Nanobody design against Jonesia glutaredoxin 2

Target, glutaredoxin 2 from Jonesia: MAASDALVVLYSRSTCPLCDDARATVERVCRDVGATWTEILIDDSPSLIAAFGEYVPVVEVGGVQQGFWHIDSQRLRRAVERSQPGG

Starting nanobody, numbered sequentially rather than by an antibody scheme: QVQLVESGGGLVQAGGSLRLSCAASGYIDSVNNYGWYRQAPGKERELVAGIQLSNGFIYYADSVKGRFTISRDNAKNTVYLQMNSLKPEDTAVYYCAALVLFPKLRSYWGQGTQVTVSS

The predicted pose of the binder on its target:
């Protein structure tokens, strides 16, 4: 579990063919809705590899996994909007 | 509670073809994605092909594009991997996986089927 204050967390791996598209989607959605986000590379963490290694890229919003592999931008936007302050 | 049974592996000469099958049973309505992974001795397990059920997204590793095809028969709850133009470097144990997003990330795996491609 990453220790992060960001609302949206992207878990990725350095050798991850789907991660570039996922990163682009997260960046665009978070920019559009004004949400914070961060990326966590799991490569050096045995616990993160155990949790996410077979699923990367994985997107969490407010600590809840919202998608993996191909990240649906509409679903992510809805999850972010529900989780923002005042939401 | 998803059970997966792979079949269709074997020994084949380079240039040949095999079709792997993965029959899924149990609580399969919860499955988000199916993937075929492979692991050669001394190497990390790698995703070879995957299908995302919600949107029909299909992934292939660069090493197999144009040679392998993933497909699914919804009526039989079976995922296939058609492997054409096989090469010795395709030799591995092939695993089918069912990946579940909710309520938490989980995966269910078959026991694997050996594919051996002789030169």
């Amino acid at each position: 579990m990453a220790a992060s204050d960001a609302l949206v967390v992207l878990y990725s791996r350095s050798t991850c063919p789907l991660c570039d598209d996922a990163r682009a989607t997260v960046e665009r959605v978070c920019r559009d809705v004004g949400a914070t986000w961060t990326e966590i590379l799991i490569d050096d963490s045995p616990s993160l590899i155990a949790a996410f290694g077979e699923y990367v890229p994985v997107v969490e919003v407010g600590g809840v996994q919202q998608g993996f592999w191909h990240i649906d931008s509409q679903r992510l936007r809805r999850a972010v909007e529900r989780s923002q302050p005042g939401g | 509670q998803v059970q997966l049974v792979e079949s269709g592996g074997g020994l084949v000469q380079a240039g040949g073809s095999l079709r792997l099958s993965c029959a899924a049973s149990g609580y399969i309505d919860s499955v988000n994605n199916y993937g075929w992974y492979r692991q050669a001795p001394g190497k990390e397990r790698e995703l070879v092909a995957g299908i995302q059920l919600s949107n029909g997204f299909i992934y292939y590793a660069d090493s197999v594009k144009g040679r392998f095809t993933i497909s699914r028969d919804n009526a039989k709850n079976t995922v296939y991997l058609q492997m054409n133009s096989l090469k010795p470097e395709d030799t591995a144990v092939y695993y089918c996986a069912a990946l579940v997003l909710f309520p938490k990330l989980r995966s269910y795996w078959g026991q694997g089927t050996q594919v051996t491609v002789s030169s």

The structures and binding effects here are computed predictions, so experiments might show something different.

1. The first candidate changes binder leucine 99 to phenylalanine in CDR3, where the leucine rests against the target's Tyr55, Phe68 and Trp69. The binder with this replacement is a weaker predicted hit than the running best, which remains the starting design. Phe99 meets the same aromatic residues, so the contacts do not explain the loss, though a larger, rigid ring may fit less comfortably among them.

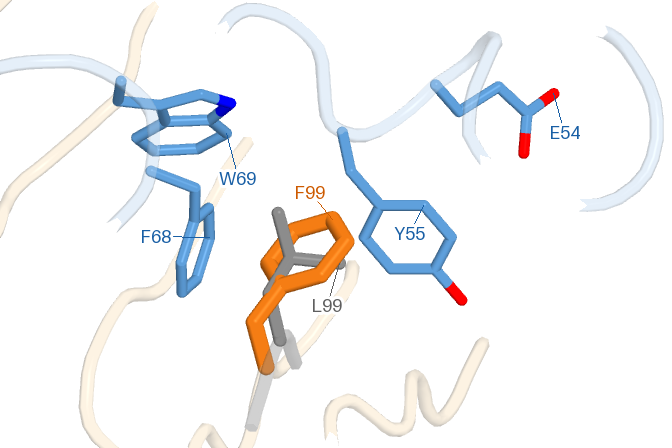
Leucine 99 to phenylalanine, with the old side chain gray, the new one orange, and target Glu54, Tyr55, Phe68 and Trp69 blue. Only one of the repeated predictions is pictured each time, with dashes for its possible hydrogen bonds; only those that persist from model to model count as bonds in the text.

2. Binder glycine 50 to serine adds a side chain at a CDR2 position that only grazes target Trp69. When it is introduced, the modelled complex is much weaker. No reliable binding arrangement emerges, so the cause is uncertain; there may be little room beside Trp69.

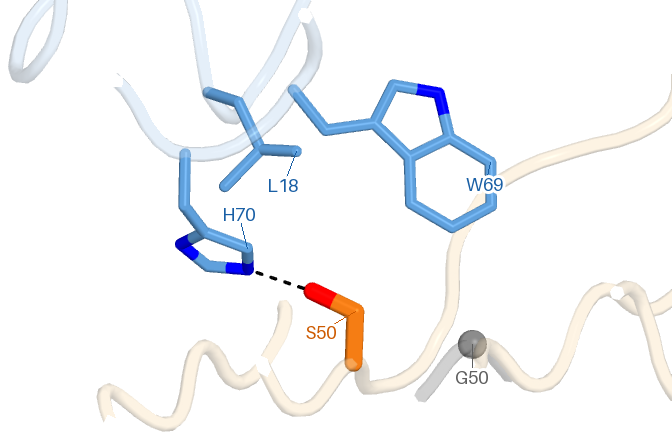
Glycine 50 to serine, with target Leu18, Trp69 and His70.

3. This candidate changes binder glutamine 52 to asparagine, phenylalanine 102 to tyrosine and serine 107 to methionine. Gln52 in CDR2 hydrogen-bonds to the backbone of target His70. In CDR3, Phe102 has no lasting contact, while Ser107 lies against target Tyr55 and bonds to it through both backbone and side chain. Note that this set greatly weakens predicted affinity. The binder cannot be placed with confidence, and no single replacement can be blamed.

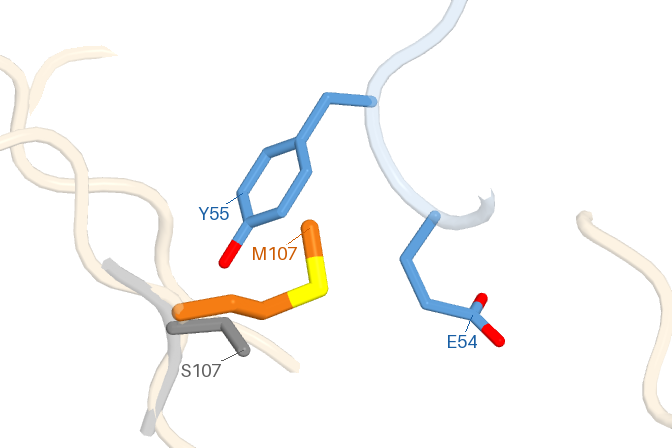
Serine 107 to methionine, laid onto the earlier design's pose, with target Glu54 and Tyr55.

4. Binder leucine 99 to phenylalanine returns, with phenylalanine 102 to glutamine and arginine 106 to threonine, all in CDR3. Leu99 sits in the target's aromatic patch, Phe102 lacks a steady partner, and Arg106 brushes target Tyr55. With these replacements, affinity is expected to decrease. Phe99 and Thr106 keep the old contacts, and Gln102 just reaches target Gln65 and Arg75. Phe99 could account for the decline, given its effect alone.

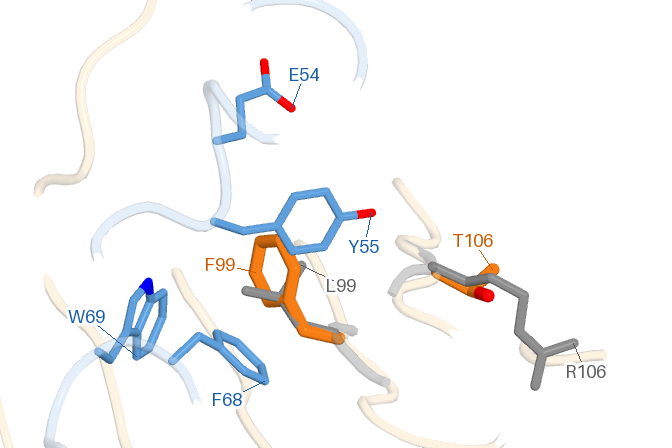
Leucine 99 to phenylalanine and arginine 106 to threonine, with target Glu54, Tyr55, Phe68 and Trp69.

5. Binder phenylalanine 57 to tryptophan enlarges a CDR2 ring lying against target Leu18 and His70. Honestly, this mutant looks like a large improvement in predicted binding, and it becomes the running best. Trp57 keeps those partners and adds target Trp69, suggesting that the broader indole covers this surface more fully. Nearby, binder Gln52 shifts its hydrogen bond to the backbone of target Phe68, while binder Asn32 leaves Phe68 and binder Asn33 leaves Trp69.

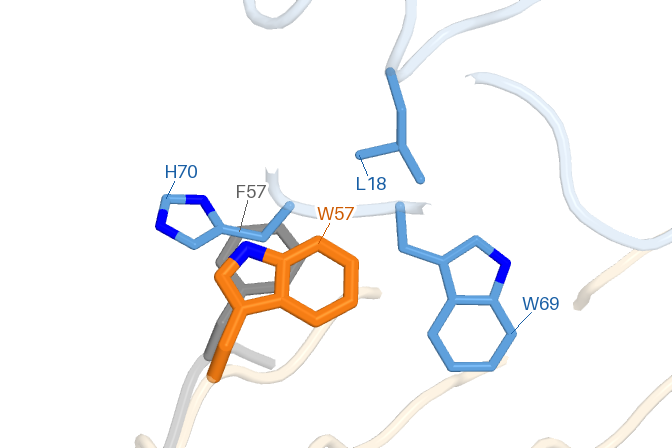
Phenylalanine 57 to tryptophan, with target Leu18, Trp69 and His70.

6. Binder serine 107 to glycine removes the CDR3 side chain that touches and hydrogen-bonds to target Tyr55. The binder with glycine is a stronger predicted hit and takes over as the running best. The backbone bond to Tyr55 survives, and binder Leu105 gains a backbone hydrogen bond to target Gln65. Glycine's flexibility may let the loop settle in a way that outweighs the lost hydroxyl.

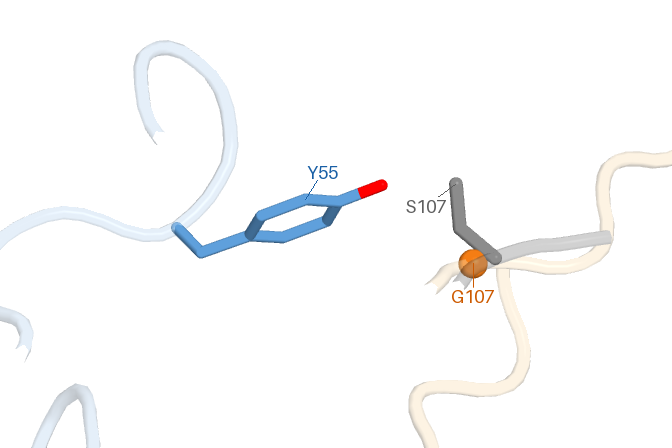
Serine 107 to glycine, with target Tyr55.

7. Next come binder leucine 99 to valine, leucine 105 to tryptophan and arginine 106 to serine. Leu99 meets the aromatic patch, Leu105 in CDR3 nestles among target Phe52, Tyr55, Val58, Gln65 and Phe68, and Arg106 skims Tyr55. When these are introduced, the computed complex is far weaker. Val99 no longer reaches target Trp69, Trp105 loses Phe68 and the backbone bond to Gln65, and Ser106 has no steady contact. Too little bulk at 99 and too much at 105 are plausible causes, but their effects are not separated.

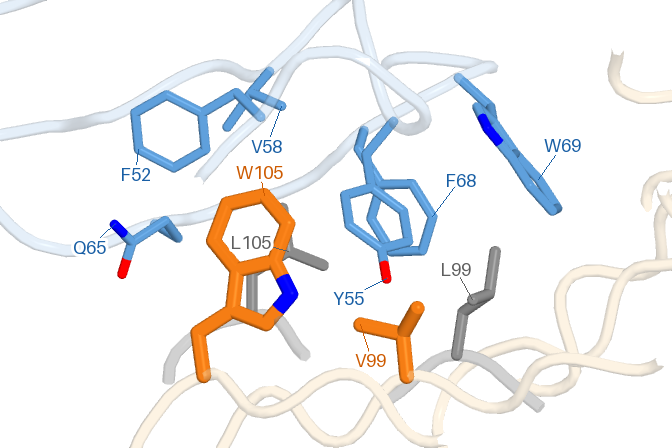
Leucine 105 to tryptophan and leucine 99 to valine, with target Phe52, Tyr55, Val58, Gln65, Phe68 and Trp69.

8. This candidate changes binder asparagine 32 to aspartate, tryptophan 57 to phenylalanine and phenylalanine 102 to glutamine. Asn32 in CDR1 has no stable partner, Trp57 covers target Leu18, Trp69 and His70, and Phe102 now grazes target Val64, Gln65 and Gln66. Note that the combination sharply weakens predicted affinity. Phe57 gives up Trp69, while Asp32 and Gln102 make only glancing contacts. Undoing the tryptophan replacement probably explains much of this, though the others may contribute.

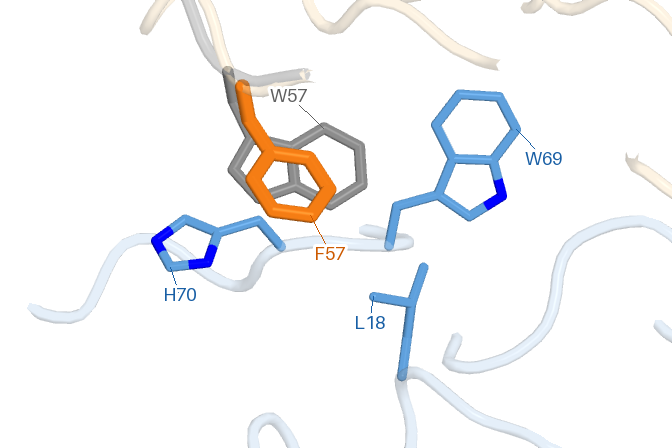
Tryptophan 57 to phenylalanine, with target Leu18, Trp69 and His70.

9. Binder tyrosine 34 to methionine accompanies leucine 101 to valine and leucine 105 to phenylalanine. Tyr34 in CDR1 brushes target Trp69, Leu101 in CDR3 lies along the target strand from Gln65 to Phe68, and Leu105 sits between that strand and target Phe52. In this event, predicted affinity decreases steeply. Val101 loses target Gln65 and Gly67, Phe105 loses target Val58 and the backbone bond to Gln65, and binder Gly107 loses its bond to target Tyr55. Together the replacements appear to unseat CDR3.

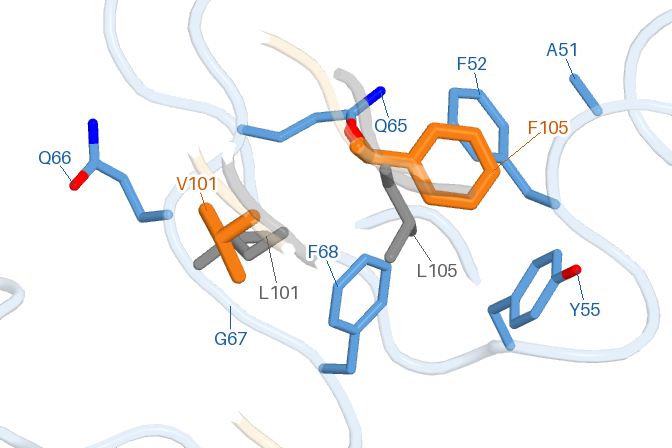
Leucine 105 to phenylalanine and leucine 101 to valine, with target Phe52, Tyr55 and Gln65 through Phe68.

10. The replacements here are binder asparagine 33 to tryptophan, tryptophan 57 to serine and phenylalanine 102 to asparagine. Asn33 in CDR1 touches target Phe68, Trp57 spans target Leu18, Trp69 and His70, and Phe102 skims the target around Gln65. Honestly, the mutant looks like a long step backward in the predictions. It has no dependable modelled position on the target. Losing the indole at 57 is a reasonable suspect, but is not tested alone.

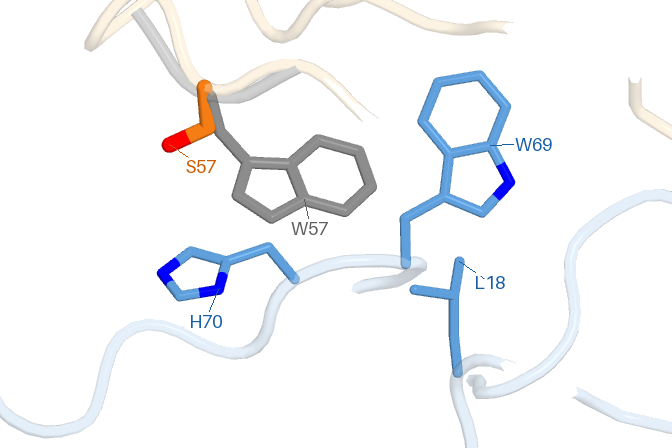
Tryptophan 57 to serine, laid onto the earlier design's pose, with target Leu18, Trp69 and His70.

11. Binder glycine 50 to methionine comes with glutamine 52 to asparagine and lysine 104 to asparagine. Gly50 grazes target Trp69, Gln52 bonds to the backbone of target Phe68, and Lys104 in CDR3 lightly touches target Gln65. When all are introduced, the predicted complex is much weaker. Its geometry is too uncertain to give contacts. Crowding at 50 would fit the serine result, although shortening residue 52 could also matter.

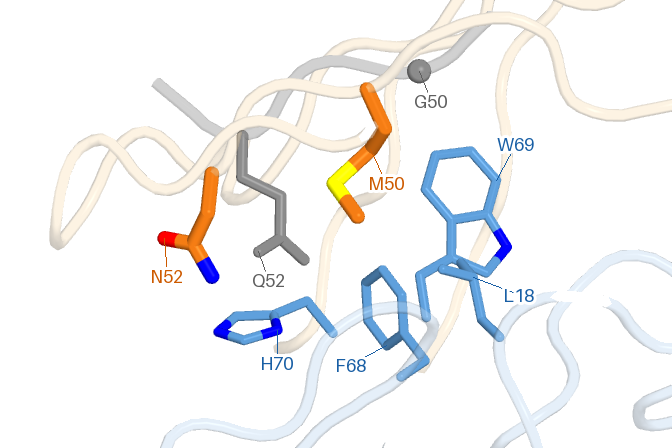
Glutamine 52 to asparagine and glycine 50 to methionine, with target Leu18, Phe68, Trp69 and His70.

12. This candidate changes binder glutamine 52 to isoleucine, leucine 101 to phenylalanine and glycine 107 to asparagine. Gln52 and Gly107 hydrogen-bond to target Phe68 and Tyr55 respectively, and Leu101 follows the target strand. Note that computed affinity weakens greatly. Ile52 cannot make the side-chain bond, Phe101 trades target Gln65 and Gly67 for Arg75, and Asn107 touches and bonds to Tyr55 but loses the backbone link. Binder Leu105 also leaves target Phe52 and Val58, suggesting a displaced loop.

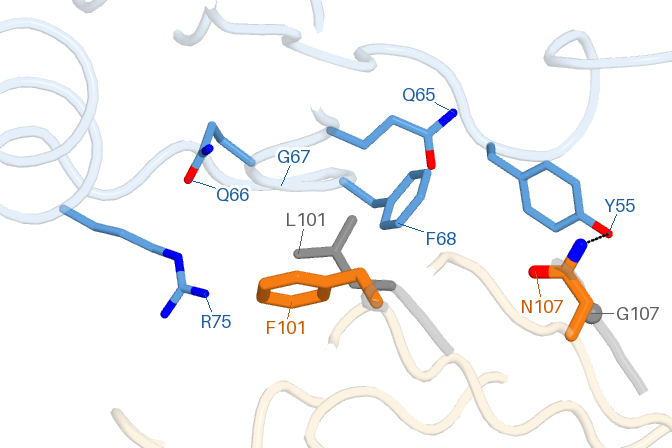
Leucine 101 to phenylalanine and glycine 107 to asparagine, with target Tyr55, Gln65 through Phe68, and Arg75.

13. Binder leucine 101 to tyrosine alters only the residue lying along target Gln65 to Phe68. With this replacement, affinity is expected to fall substantially. Tyr101 reaches and hydrogen-bonds to Arg75 in a target helix, but it leaves Gln65, and binder Gly107 loses its bond to target Tyr55. The ring probably disturbs the loop more than a new hydrogen bond can repay.

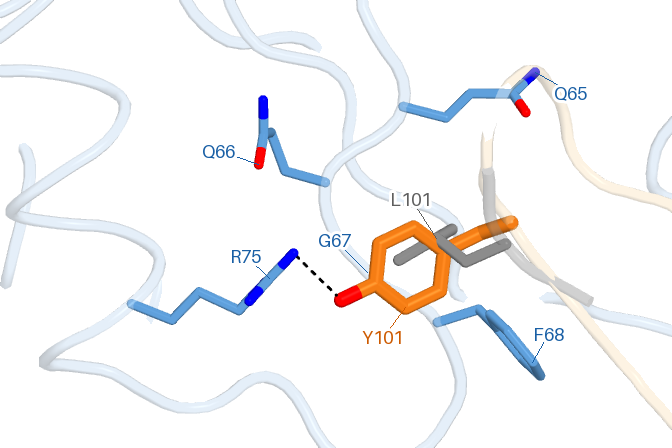
Leucine 101 to tyrosine, with target Gln65 through Phe68 and Arg75.

14. Binder phenylalanine 102 to serine removes a ring in only marginal contact with target Val64, Gln65 and Gln66. Honestly, this looks like a step backward for predicted binding. Ser102 makes no steady contact, binder Gly107 loses its bond to target Tyr55, and binder Gln52 switches back to target His70. The phenylalanine may help shape CDR3 despite touching so little.

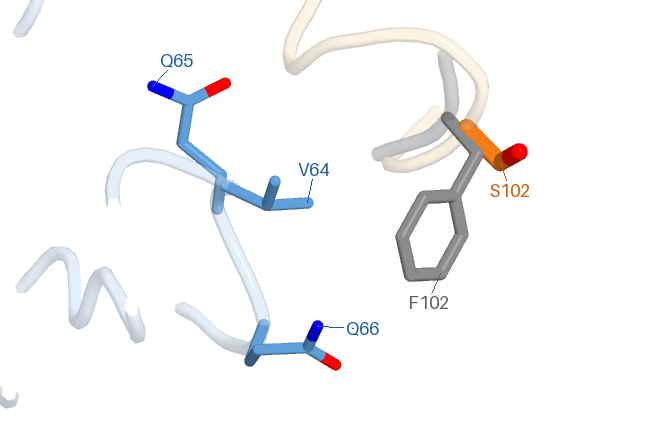
Phenylalanine 102 to serine, with target Val64, Gln65 and Gln66.

15. Binder tyrosine 34 to tryptophan enlarges a CDR1 residue that just reaches target Trp69. This binder is predicted to be a comparable hit to the running best, and the replacement is not kept. Trp34 touches Trp69 just as lightly, and binder Tyr59 loses contact with target Pro17. The larger ring seems to find no useful extra surface.

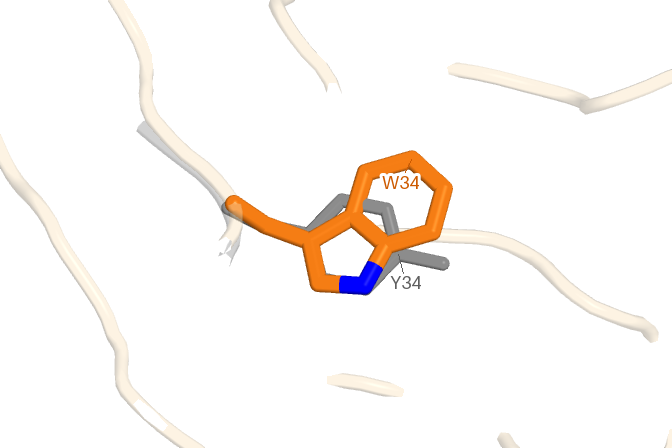
Tyrosine 34 to tryptophan, with no target residue close enough to be drawn.

16. Binder leucine 101 to valine, now alone, shortens the side chain running along target Gln65 to Phe68. When it is introduced, the modelled complex is weaker. Val101 misses target Gly67, binder Leu105 no longer rests against Gln65, and binder Gly107 loses its bond to target Tyr55. Since both smaller and larger residues fare worse, leucine's shape appears to suit this strand.

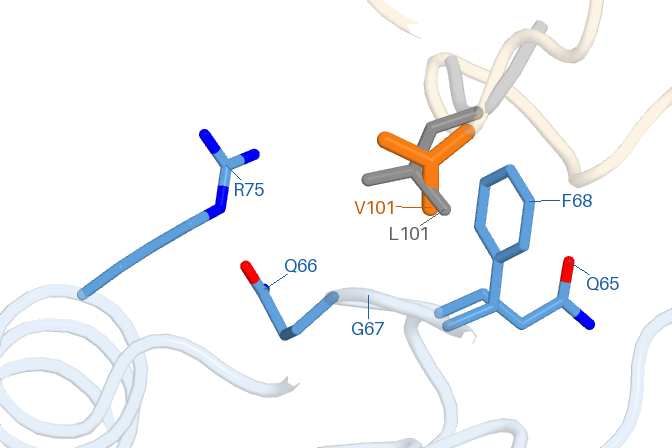
Leucine 101 to valine, with target Gln65 through Phe68 and Arg75.

17. Binder lysine 104 to arginine exchanges positive side chains at a position brushing target Gln65. Note that predicted affinity stays about as it is, and the running best is unchanged. Arg104 keeps the same faint contact, as might be expected at the edge of the interface, while binder Trp109 gains contact with target Tyr55 to no evident benefit.

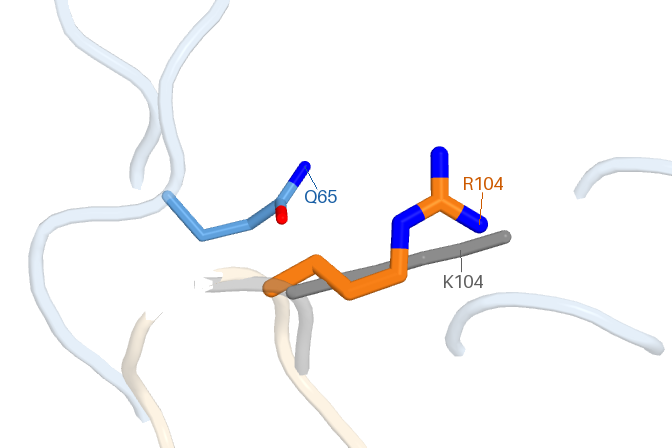
Lysine 104 to arginine, with target Gln65.

18. This candidate changes binder glutamine 52 to glutamate, leucine 99 to isoleucine and lysine 104 to tyrosine. Gln52 bonds to the backbone of target Phe68, Leu99 meets the aromatic patch, and Lys104 grazes target Gln65. The resulting binder is a stronger predicted hit and becomes the running best. Glu52 exchanges that bond for a salt bridge with target Arg75, while Ile99 and Tyr104 keep their predecessors' partners. Binder Asn33 and Trp109 pick up target Trp69 and Tyr55 respectively. The charge pairing is a plausible reason, but none of the replacements is tested alone.

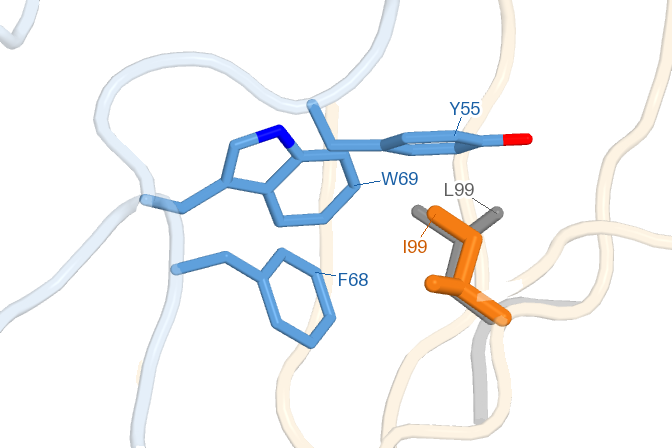
Leucine 99 to isoleucine, with target Tyr55, Phe68 and Trp69.

Candidate 18 is the best overall, with far better predicted binding than the start. It carries Trp57, Gly107, Glu52, Ile99 and Tyr104.

Final sequence: QVQLVESGGGLVQAGGSLRLSCAASGYIDSVNNYGWYRQAPGKERELVAGIELSNGWIYYADSVKGRFTISRDNAKNTVYLQMNSLKPEDTAVYYCAAIVLFPYLRGYWGQGTQVTVSS

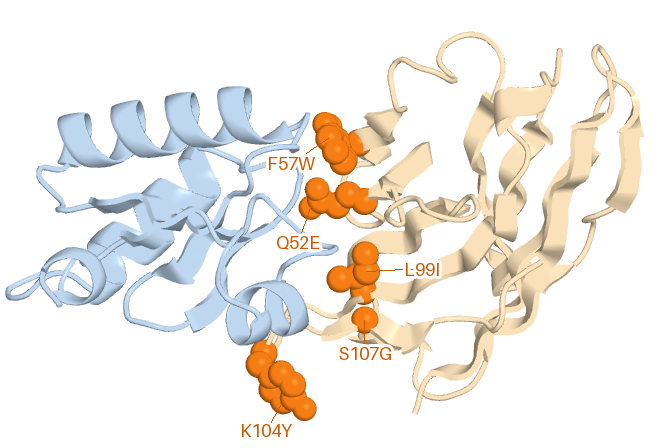
The final complex, with the target pale blue, the binder pale orange and side chains that differ from the start as orange spheres.

The predictions favor a binder that surrounds the target's Tyr55, Phe68 and Trp69 with closely fitted hydrophobic side chains. In CDR3, that means leucine or isoleucine at 99, leucine at 101 and, on evidence from combined replacements only, leucine at 105. Glycine is preferred at 107, and every candidate seen to lose its backbone bond to target Tyr55 fares worse. In CDR2, tryptophan at 57 gives the clearest single gain, and glutamate at 52 plausibly helps by pairing with target Arg75.

The unchanged framework also contributes contacts: binder Glu44 and Arg45 form salt bridges with target Arg13 and Glu54, while binder Tyr37, Leu47 and Trp109 together cover target Glu54, Tyr55 and Trp69. Binder positions 34 and 104 tolerate similar residues. The predictions argue against aromatic rings at 99 or 101, and probably at 105, as well as against shortening Leu101, adding a side chain at 50 or stripping the ring from 102.